Target, a cystatin domain-containing protein from Oppiella nova: MNTYIVLSLLFVGLNAFPMTTPDSDSVGDVKDVDPNQPEVKEAISFAFNVIHSSIDSTHAIAMGKVLKAQSQVVSGEKFYITLEVNETDCAKHVTDLKPCKVIRSEVCTSVVLSRHWDPTDKNQILSFSCNGI

Starting design, an 85-residue minibinder: SEEEIIEAIKENFEKYKKEGKLAFFIVGLVGNAEKALASERAREKLRELATEIPKSFIERVVKRFAKSEEIYRRIMRALYPDEAQ

Co-folded model of the target and the binder:
């Protein structure tokens, strides 16, 4: 195959998948997602773990209901998560939280960027906020 | 040609994977579905590469960016033929 044909194949490759290279990270609208889909559930668990680590309490903290999960396609997937974070009547070191009773509940929001194909840097927290805890 | 399309698929996948932007590979597939799905060898290559990306994420992106239900179904059947809808 001569040189012009090889170069044409390389440029065809770039043109075969037309990609707008927007200045913004956003390429689609924010849409509701099923919080039970595996990678969505993983992002929610990641967000909860980050929020949990920010809480200074003598009580065990548990994830409550996921009130809202939305996502937006960017370079990967950006999640907008709203969840309840529950302070329980159990001591912090207790590992089985099923018998624990909720004594206080707070709503937290978080934004997670996920690159689902990258096992070494899959999730990162972009922001989170909680009321009162 | 078929060979040109297969090479383009491979090159774009490696480019976006290296850049941490594989979502853009899927968006590009949707925009070029007629070419990318034209041959069995191209479809076979796409199925191979798709194993590196969770199916549910591919499904969400294709659903959001496909201009019609027909394009969505064509892509999903090509990538996941054992799960024909």
């Amino acid at each position: 195959m001569n040189t012009y044909i090889v170069l044409s194949l390389l440029f065809v490759g770039l043109n075969a998948f037309p990609m707008t290279t927007p200045d913004s990270d956003s390429v689609g609208d924010v849409k509701d997602v099923d919080p039970n889909q595996p990678e969505v559930k993983e992002a929610i668990s990641f967000a909860f773990n980050v929020i949990h680590s920010s809480i200074d309490s003598t009580h065990a903290i548990a994830m409550g209901k996921v009130l809202k999960a939305q996502s937006q396609v960017v370079s990967g997937e950006k999640f907008y998560i709203t969840l309840e974070v529950n302070e329980t009547d159990c001591a912090k070191h207790v590992t089985d939280l099923k018998p624990c009773k909720v004594i206080r509940s707070e709503v937290c929001t978080s934004v997670v960027l996920s690159r689902h194909w990258d096992p070494t840097d899959k999730n990162q927290i972009l922001s989170f906020s909680c009321n009162g805890i | 040609s078929e060979e040109e399309i297969i090479e383009a698929i491979k090159e774009n996948f490696e480019k976006y994977k290296k850049e941490g932007k594989l979502a853009f590979f899927i968006v590009g597939l949707v925009g070029n579905a007629e070419k990318a799905l034209a041959s069995e060898r191209a479809r076979e290559k796409l199925r191979e590469l798709a194993t590196e990306i969770p199916k549910s994420f591919i499904e969400r992106v294709v659903k959001r960016f496909a201009k019609s239900e027909e394009i969505y179904r064509r892509i999903m059947r090509a990538l996941y033929p054992d799960e024909a809808q």

The site spanned the target's S71–E77 hairpin region, the H116–W117 loop, a patch around Q37 and E39, and part of the N-terminal segment. The binder engaged it mainly through helices 2 and 4. All structures and binding effects here were computed, so they are plausible estimates rather than measurements.

In trial 1, A23E in the binder was predicted to weaken binding greatly. A23, in helix 2, had lain against target S75 and G76 and formed a backbone-to-backbone hydrogen bond with S75. The variant could not be placed reliably on the target, suggesting that so close an approach left no room for a long, charged side chain.

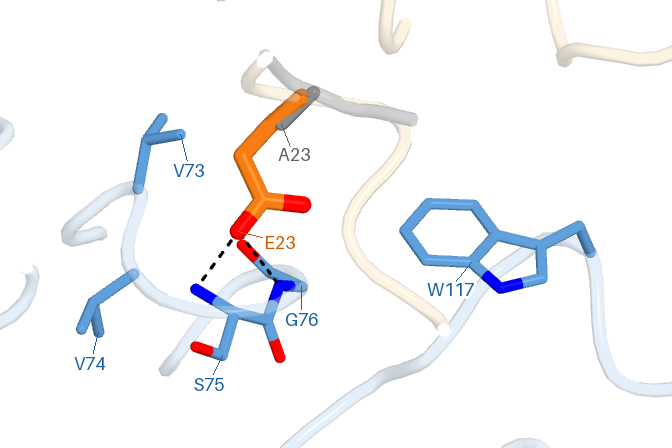
A23E near target S75 and G76, with the old side chain in gray, the new one in orange and target residues in blue. Each close-up shows one of several predicted models, with close polar atoms joined by dashes; the text counts only contacts that most of the models share.

Trial 2 tested L22V, and the expected effect on affinity was strongly detrimental. Binder L22, also in helix 2, had rested on target W117, and the variant had no dependable binding mode. Valine is shorter and branches nearer the backbone, so it probably covered the indole ring less well.

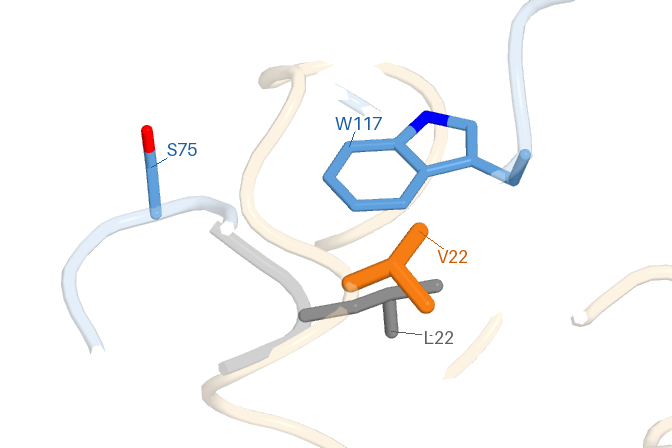
L22V beside target S75 and W117.

In trial 3, R60K appeared to leave predicted affinity far lower. From helix 4, binder R60 had formed salt bridges with target E39 and E77 and a hydrogen bond with Q37. Lysine kept the charge, yet gave no credible complex. Arginine's broad guanidinium group can engage several partners at once, which a single amine presumably could not match.

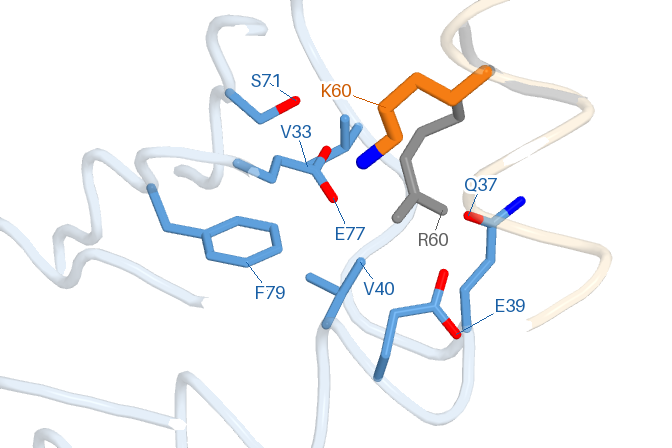
R60K laid onto the earlier design's pose, near target Q37, E39 and E77.

Trial 4, V27A, made the binder stick much less tightly in the prediction. Binder V27, in helix 2, had no persistent contact with the target, so the contacts did not explain why the variant lacked a reliable placement. The valine may have supported the binder's own packing.

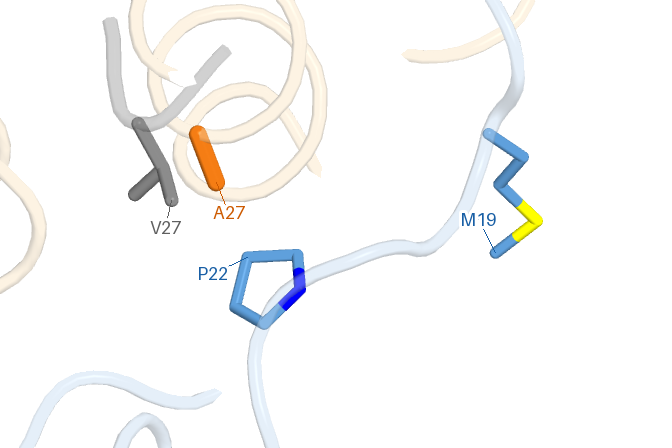
V27A with target M19 and P22.

In trial 5, L22Y, G28F and R64F together were predicted to weaken binding severely, and no convincing complex emerged. Binder L22 had contacted target W117, while binder G28 had no stable partner. R64, in helix 4, had lain along target K31 and hydrogen-bonded to S71, including its backbone. Phenylalanine cannot supply those bonds, but any of the three aromatic residues could have been responsible.

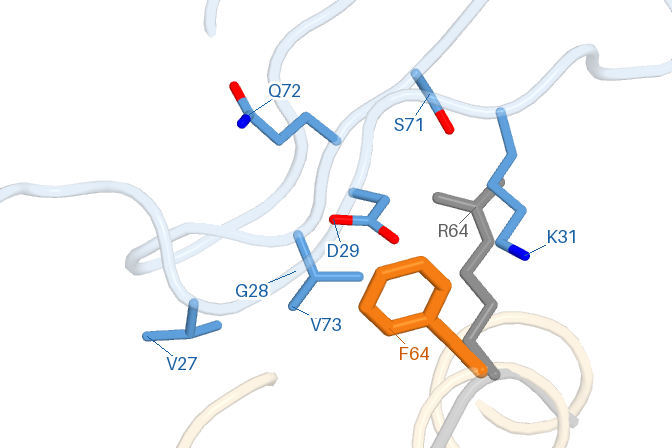
R64F laid onto the earlier design's pose, near target K31, S71 and V73.

For F24L, in trial 6, the computed effect on affinity was strongly beneficial. Binder F24, in helix 2, had touched target M19, V27, V74 and S75. Leucine retained only target V27, while binder F65 gained a contact with target G28. A smaller hydrophobic side chain may have let the surfaces settle together more comfortably, despite having fewer partners. This variant became the running best.

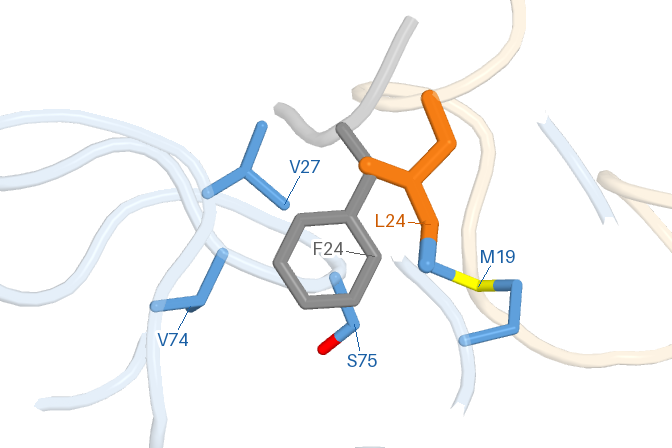
F24L among target M19, V27, V74 and S75.

In trial 7, K35E seemed to leave predicted affinity about where it was. Neither lysine nor glutamate at this helix 2 position held a contact with the target, consistent with the charge reversal mattering little. The running best was unchanged.

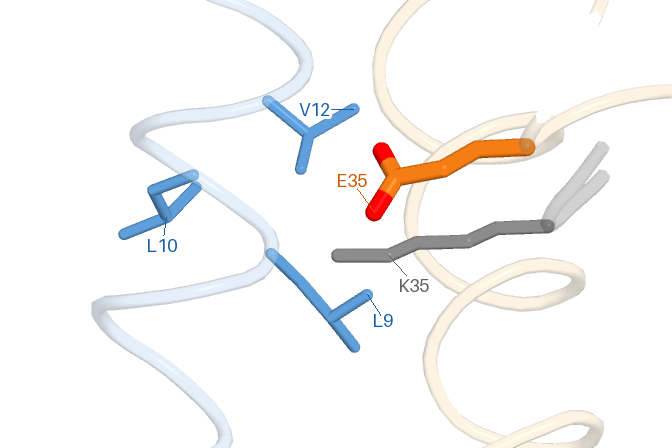
K35E with target L9, L10 and V12.

Trial 8 combined Y16L, L22W and F57Y, and the binder was expected to stick far less tightly. Binder Y16, in helix 1, had only grazed target M19, L22 had met W117, and F57, in helix 4, had rested against E77 and H116. The variant had no trustworthy placement. Added bulk at position 22 or 57 may have crowded the target's W117 loop, but the mutations were not separated.

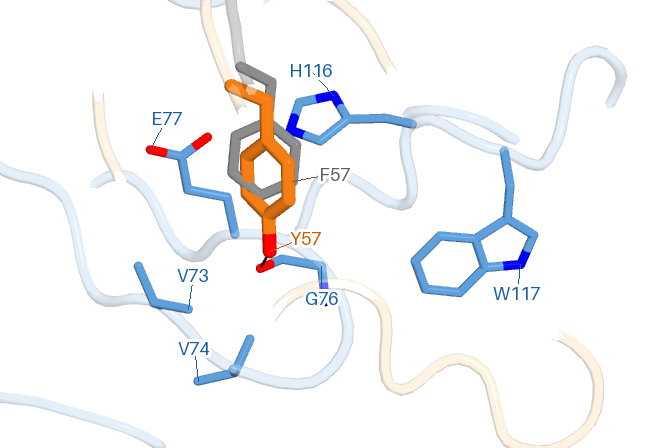
F57Y near target E77, H116 and W117.

In trial 9, G31K in binder helix 2 was predicted to strengthen binding. Neither residue made a lasting contact with the target, so the contacts offered no explanation. Lysine favors a helix more than glycine does and may have steadied this one. G31K was carried forward alongside F24L.

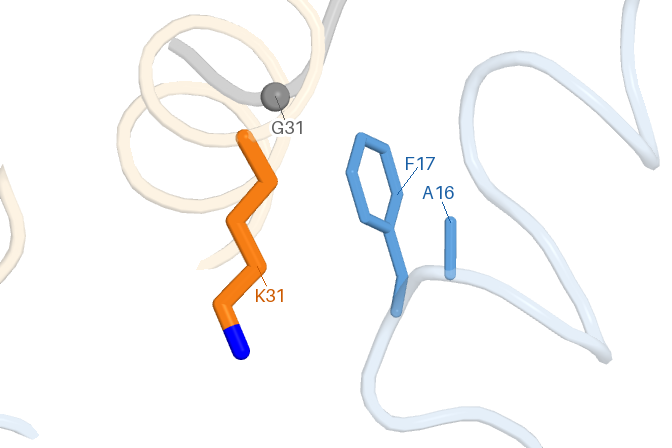
G31K with target A16 and F17.

Trial 10 introduced G28D, K35E and A36L, all in helix 2, and the modelled effect on affinity was beneficial. Binder G28 had merely brushed target F17, whereas D28 lay against F17, M19 and T20 and hydrogen-bonded to T20, including its backbone. L36 reached target F17, where alanine had made no contact, and E35 remained unengaged. In helix 1, binder N12 gained a hydrogen bond to the F17 backbone, and both N12 and K15 met target M19.

This flexible-looking stretch of the target thus appeared to be held by both polar and hydrophobic partners. K35E had made little difference alone, which pointed toward the other two mutations without distinguishing between them. All three entered the running best.

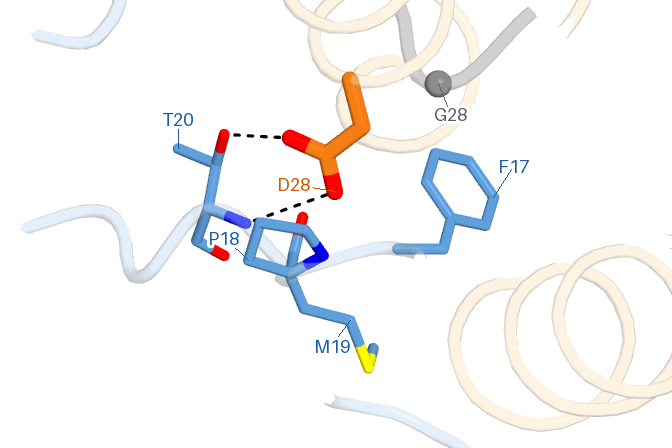
G28D beside target F17, P18, M19 and T20.

Trial 11 repeated L22V on this new background, where it appeared to leave predicted affinity lower. This time the complex held and binder V22 still touched target W117. The penalty was milder than in trial 2, perhaps because the broader interface compensated, but leucine again seemed the better fit and was retained.

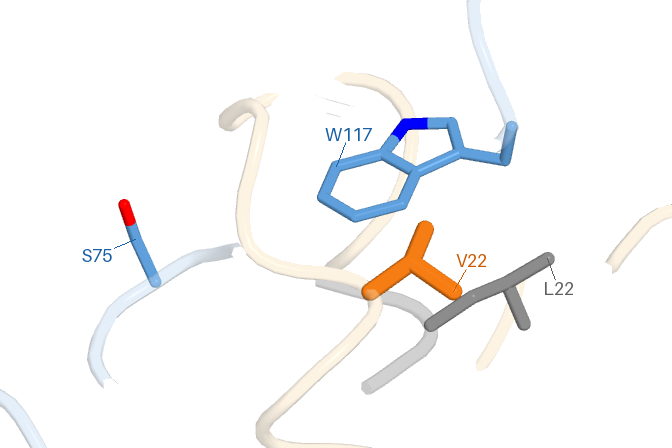
L22V next to target S75 and W117.

With E4P, in trial 12, the binder was predicted to stick about as tightly as before. E4, early in helix 1, had touched target V12, and proline did not. Binder G20 also lost its backbone hydrogen bond to target R115, and F65 its contact with target G28. These interactions were apparently dispensable, and the mutation was not kept.

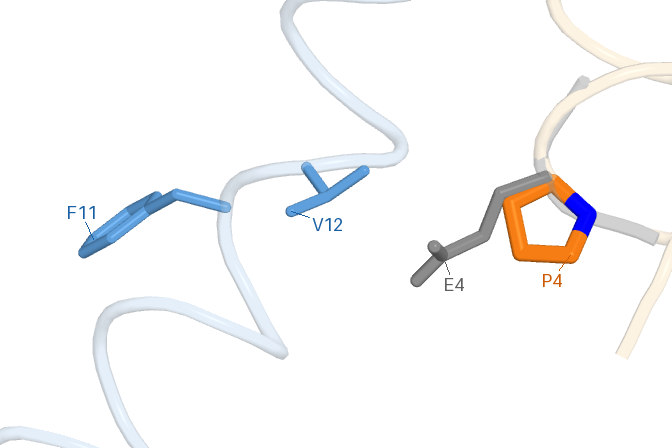
E4P near target F11 and V12.

In trial 13, R64L in the binder was predicted to weaken binding sharply, leaving no reliable complex. Leucine might mimic part of arginine's aliphatic contact with target K31, but it cannot hydrogen-bond to S71. As in trial 5, a nonpolar residue here fared poorly, and this single mutation suggested that arginine's reach and polar tip mattered.

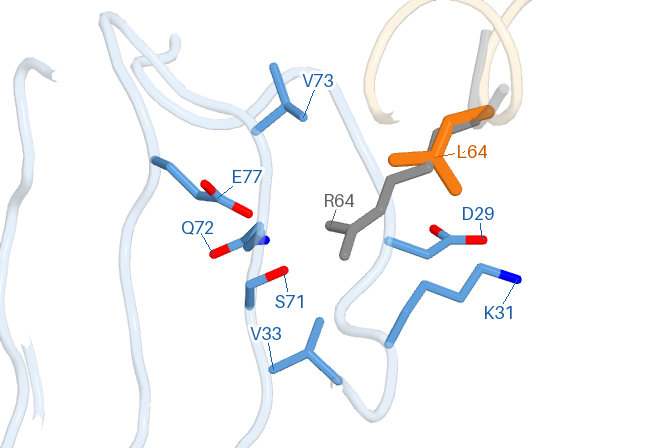
R64L near target K31, S71 and V73.

For L29F, K31A and S56D, in trial 14, the expected effect on affinity was heavily detrimental, with no credible binding mode. Binder L29 had no regular target contact, binder K31 had skimmed target T20, and S56, in helix 4, had hydrogen-bonded to target E39. Aspartate beside that glutamate could be repulsive, although the two helix 2 mutations might equally have contributed.

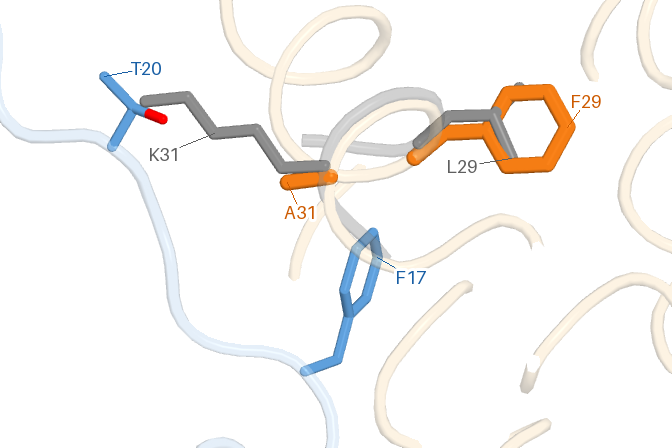
K31A and L29F laid onto the earlier design's pose, with target F17 and T20.

In trial 15, A8L, Y16W and R60Q seemed to leave predicted affinity much lower, and the variant could not be positioned with confidence. Binder A8 had touched target F17, and Y16 by now lay on M19 and hydrogen-bonded to the T20 backbone. Neutral glutamine could not reproduce R60's salt bridges with target E39 and E77. That was a likely cause given trial 3, though the enlarged helix 1 residues may also have interfered.

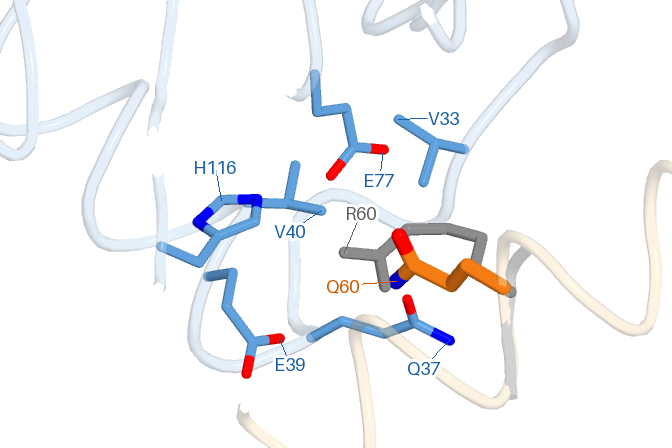
R60Q laid onto the earlier design's pose, near target Q37, E39 and E77.

Trial 16 combined L24D, F25Y and L29M, which were computed to make the binder stick far less tightly. Binder L24 had sat against target P22 and V27, but aspartate only grazed V74 and S75. Position 25 traded a glancing contact with target F17 for one with L14, and position 29 stayed unengaged. Binder K17 and A23 gained contacts with target W117 and S75, respectively, while N12, K15 and Y16 all lost M19. A charge in a hydrophobic patch plausibly disturbed the interface, but L24D was not tested alone.

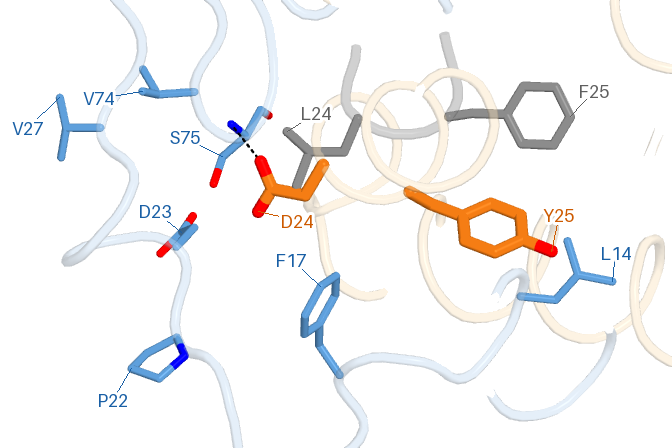
L24D and F25Y with target L14, F17, P22, V27, V74 and S75.

In trial 17, D28N, R60M and R64M in the binder were predicted to weaken binding drastically, and no dependable complex resulted. Asparagine might have preserved D28's hydrogen bonding to target T20. The methionines, however, removed the polar groups that had engaged target Q37, E39, E77 and S71. Replacing either arginine alone had already been costly, so this outcome said little about D28N.

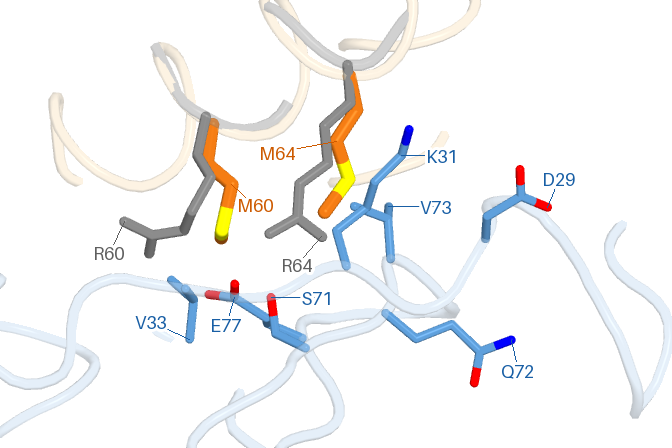
R64M and R60M laid onto the earlier design's pose, near target K31, S71 and E77.

For A8I, in trial 18, essentially no effect on affinity was expected. Isoleucine lost the contact that binder A8 had made with target F17. Binder N12 also lost its hydrogen bond to that residue's backbone, and N12 and K15 parted from target M19. This part of helix 1 evidently tolerated some rearrangement, and the running best stood.

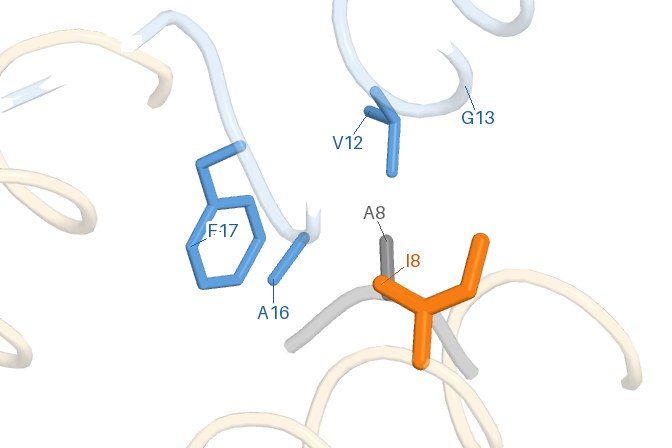
A8I near target V12, G13, A16 and F17.

In trial 19, V27I appeared to leave predicted affinity lower. Binder V27 had lightly touched target T20, V27 and V73, whereas isoleucine brushed only V73. Binder N12 lost its hold on target F17, and Y16 its hydrogen bond to the T20 backbone. With alanine also disfavored, the position seemed to need a valine-sized residue, perhaps to keep its neighbors aligned.

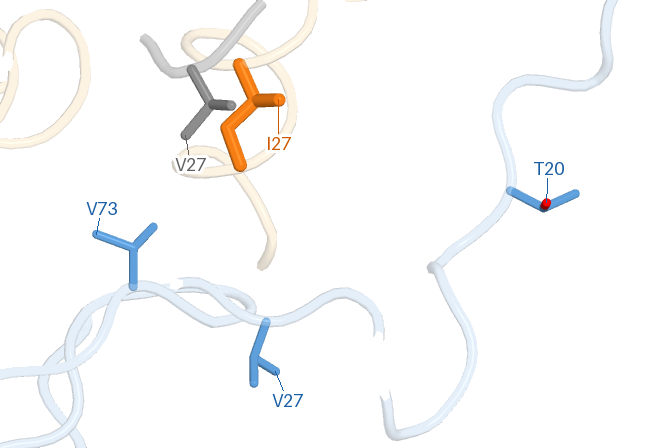
V27I with target T20, V27 and V73.

The best design overall came from trial 10 and carried F24L, G28D, G31K, K35E and A36L. It was predicted to bind far better than the starting design, with a confidently modelled interface.

Final design: SEEEIIEAIKENFEKYKKEGKLALFIVDLVKNAEELLASERAREKLRELATEIPKSFIERVVKRFAKSEEIYRRIMRALYPDEAQ

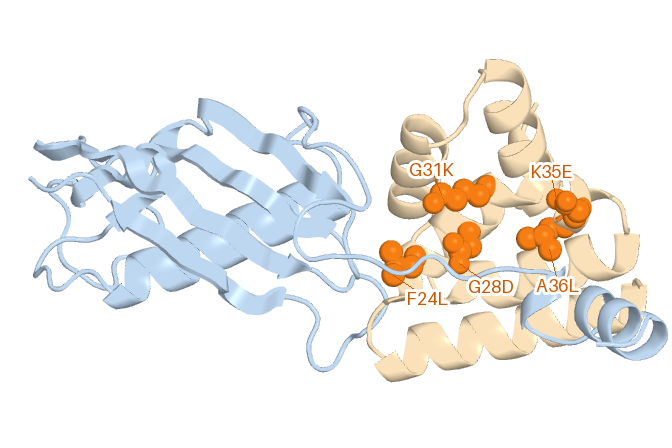
The final complex, with the target in pale blue, the binder in pale orange and side chains that differ from the start as orange spheres.

For this target, the predictions favored two arginines on binder helix 4: R60 facing target Q37, E39 and E77, and R64 facing K31 and S71. On helix 2, they favored leucine at 22 against target W117, a small residue at 23 against S75 and G76, leucine at 24 against target P22 and V27, and valine at 27. Lysine was preferred to glycine at binder position 31. Binder D28 and L36 were favored as a set with E35, offering hydrogen bonds to target T20 and a hydrophobic surface to F17. Binder positions 4, 8 and 35 tolerated the substitutions tried.

The predictions argued against replacing either arginine, even with lysine at 60, and against shortening L22, placing glutamate at 23 or resizing binder V27. Aromatic residues at 22 and aspartate at 24 or 56 also looked unfavorable, though only in combination with other mutations.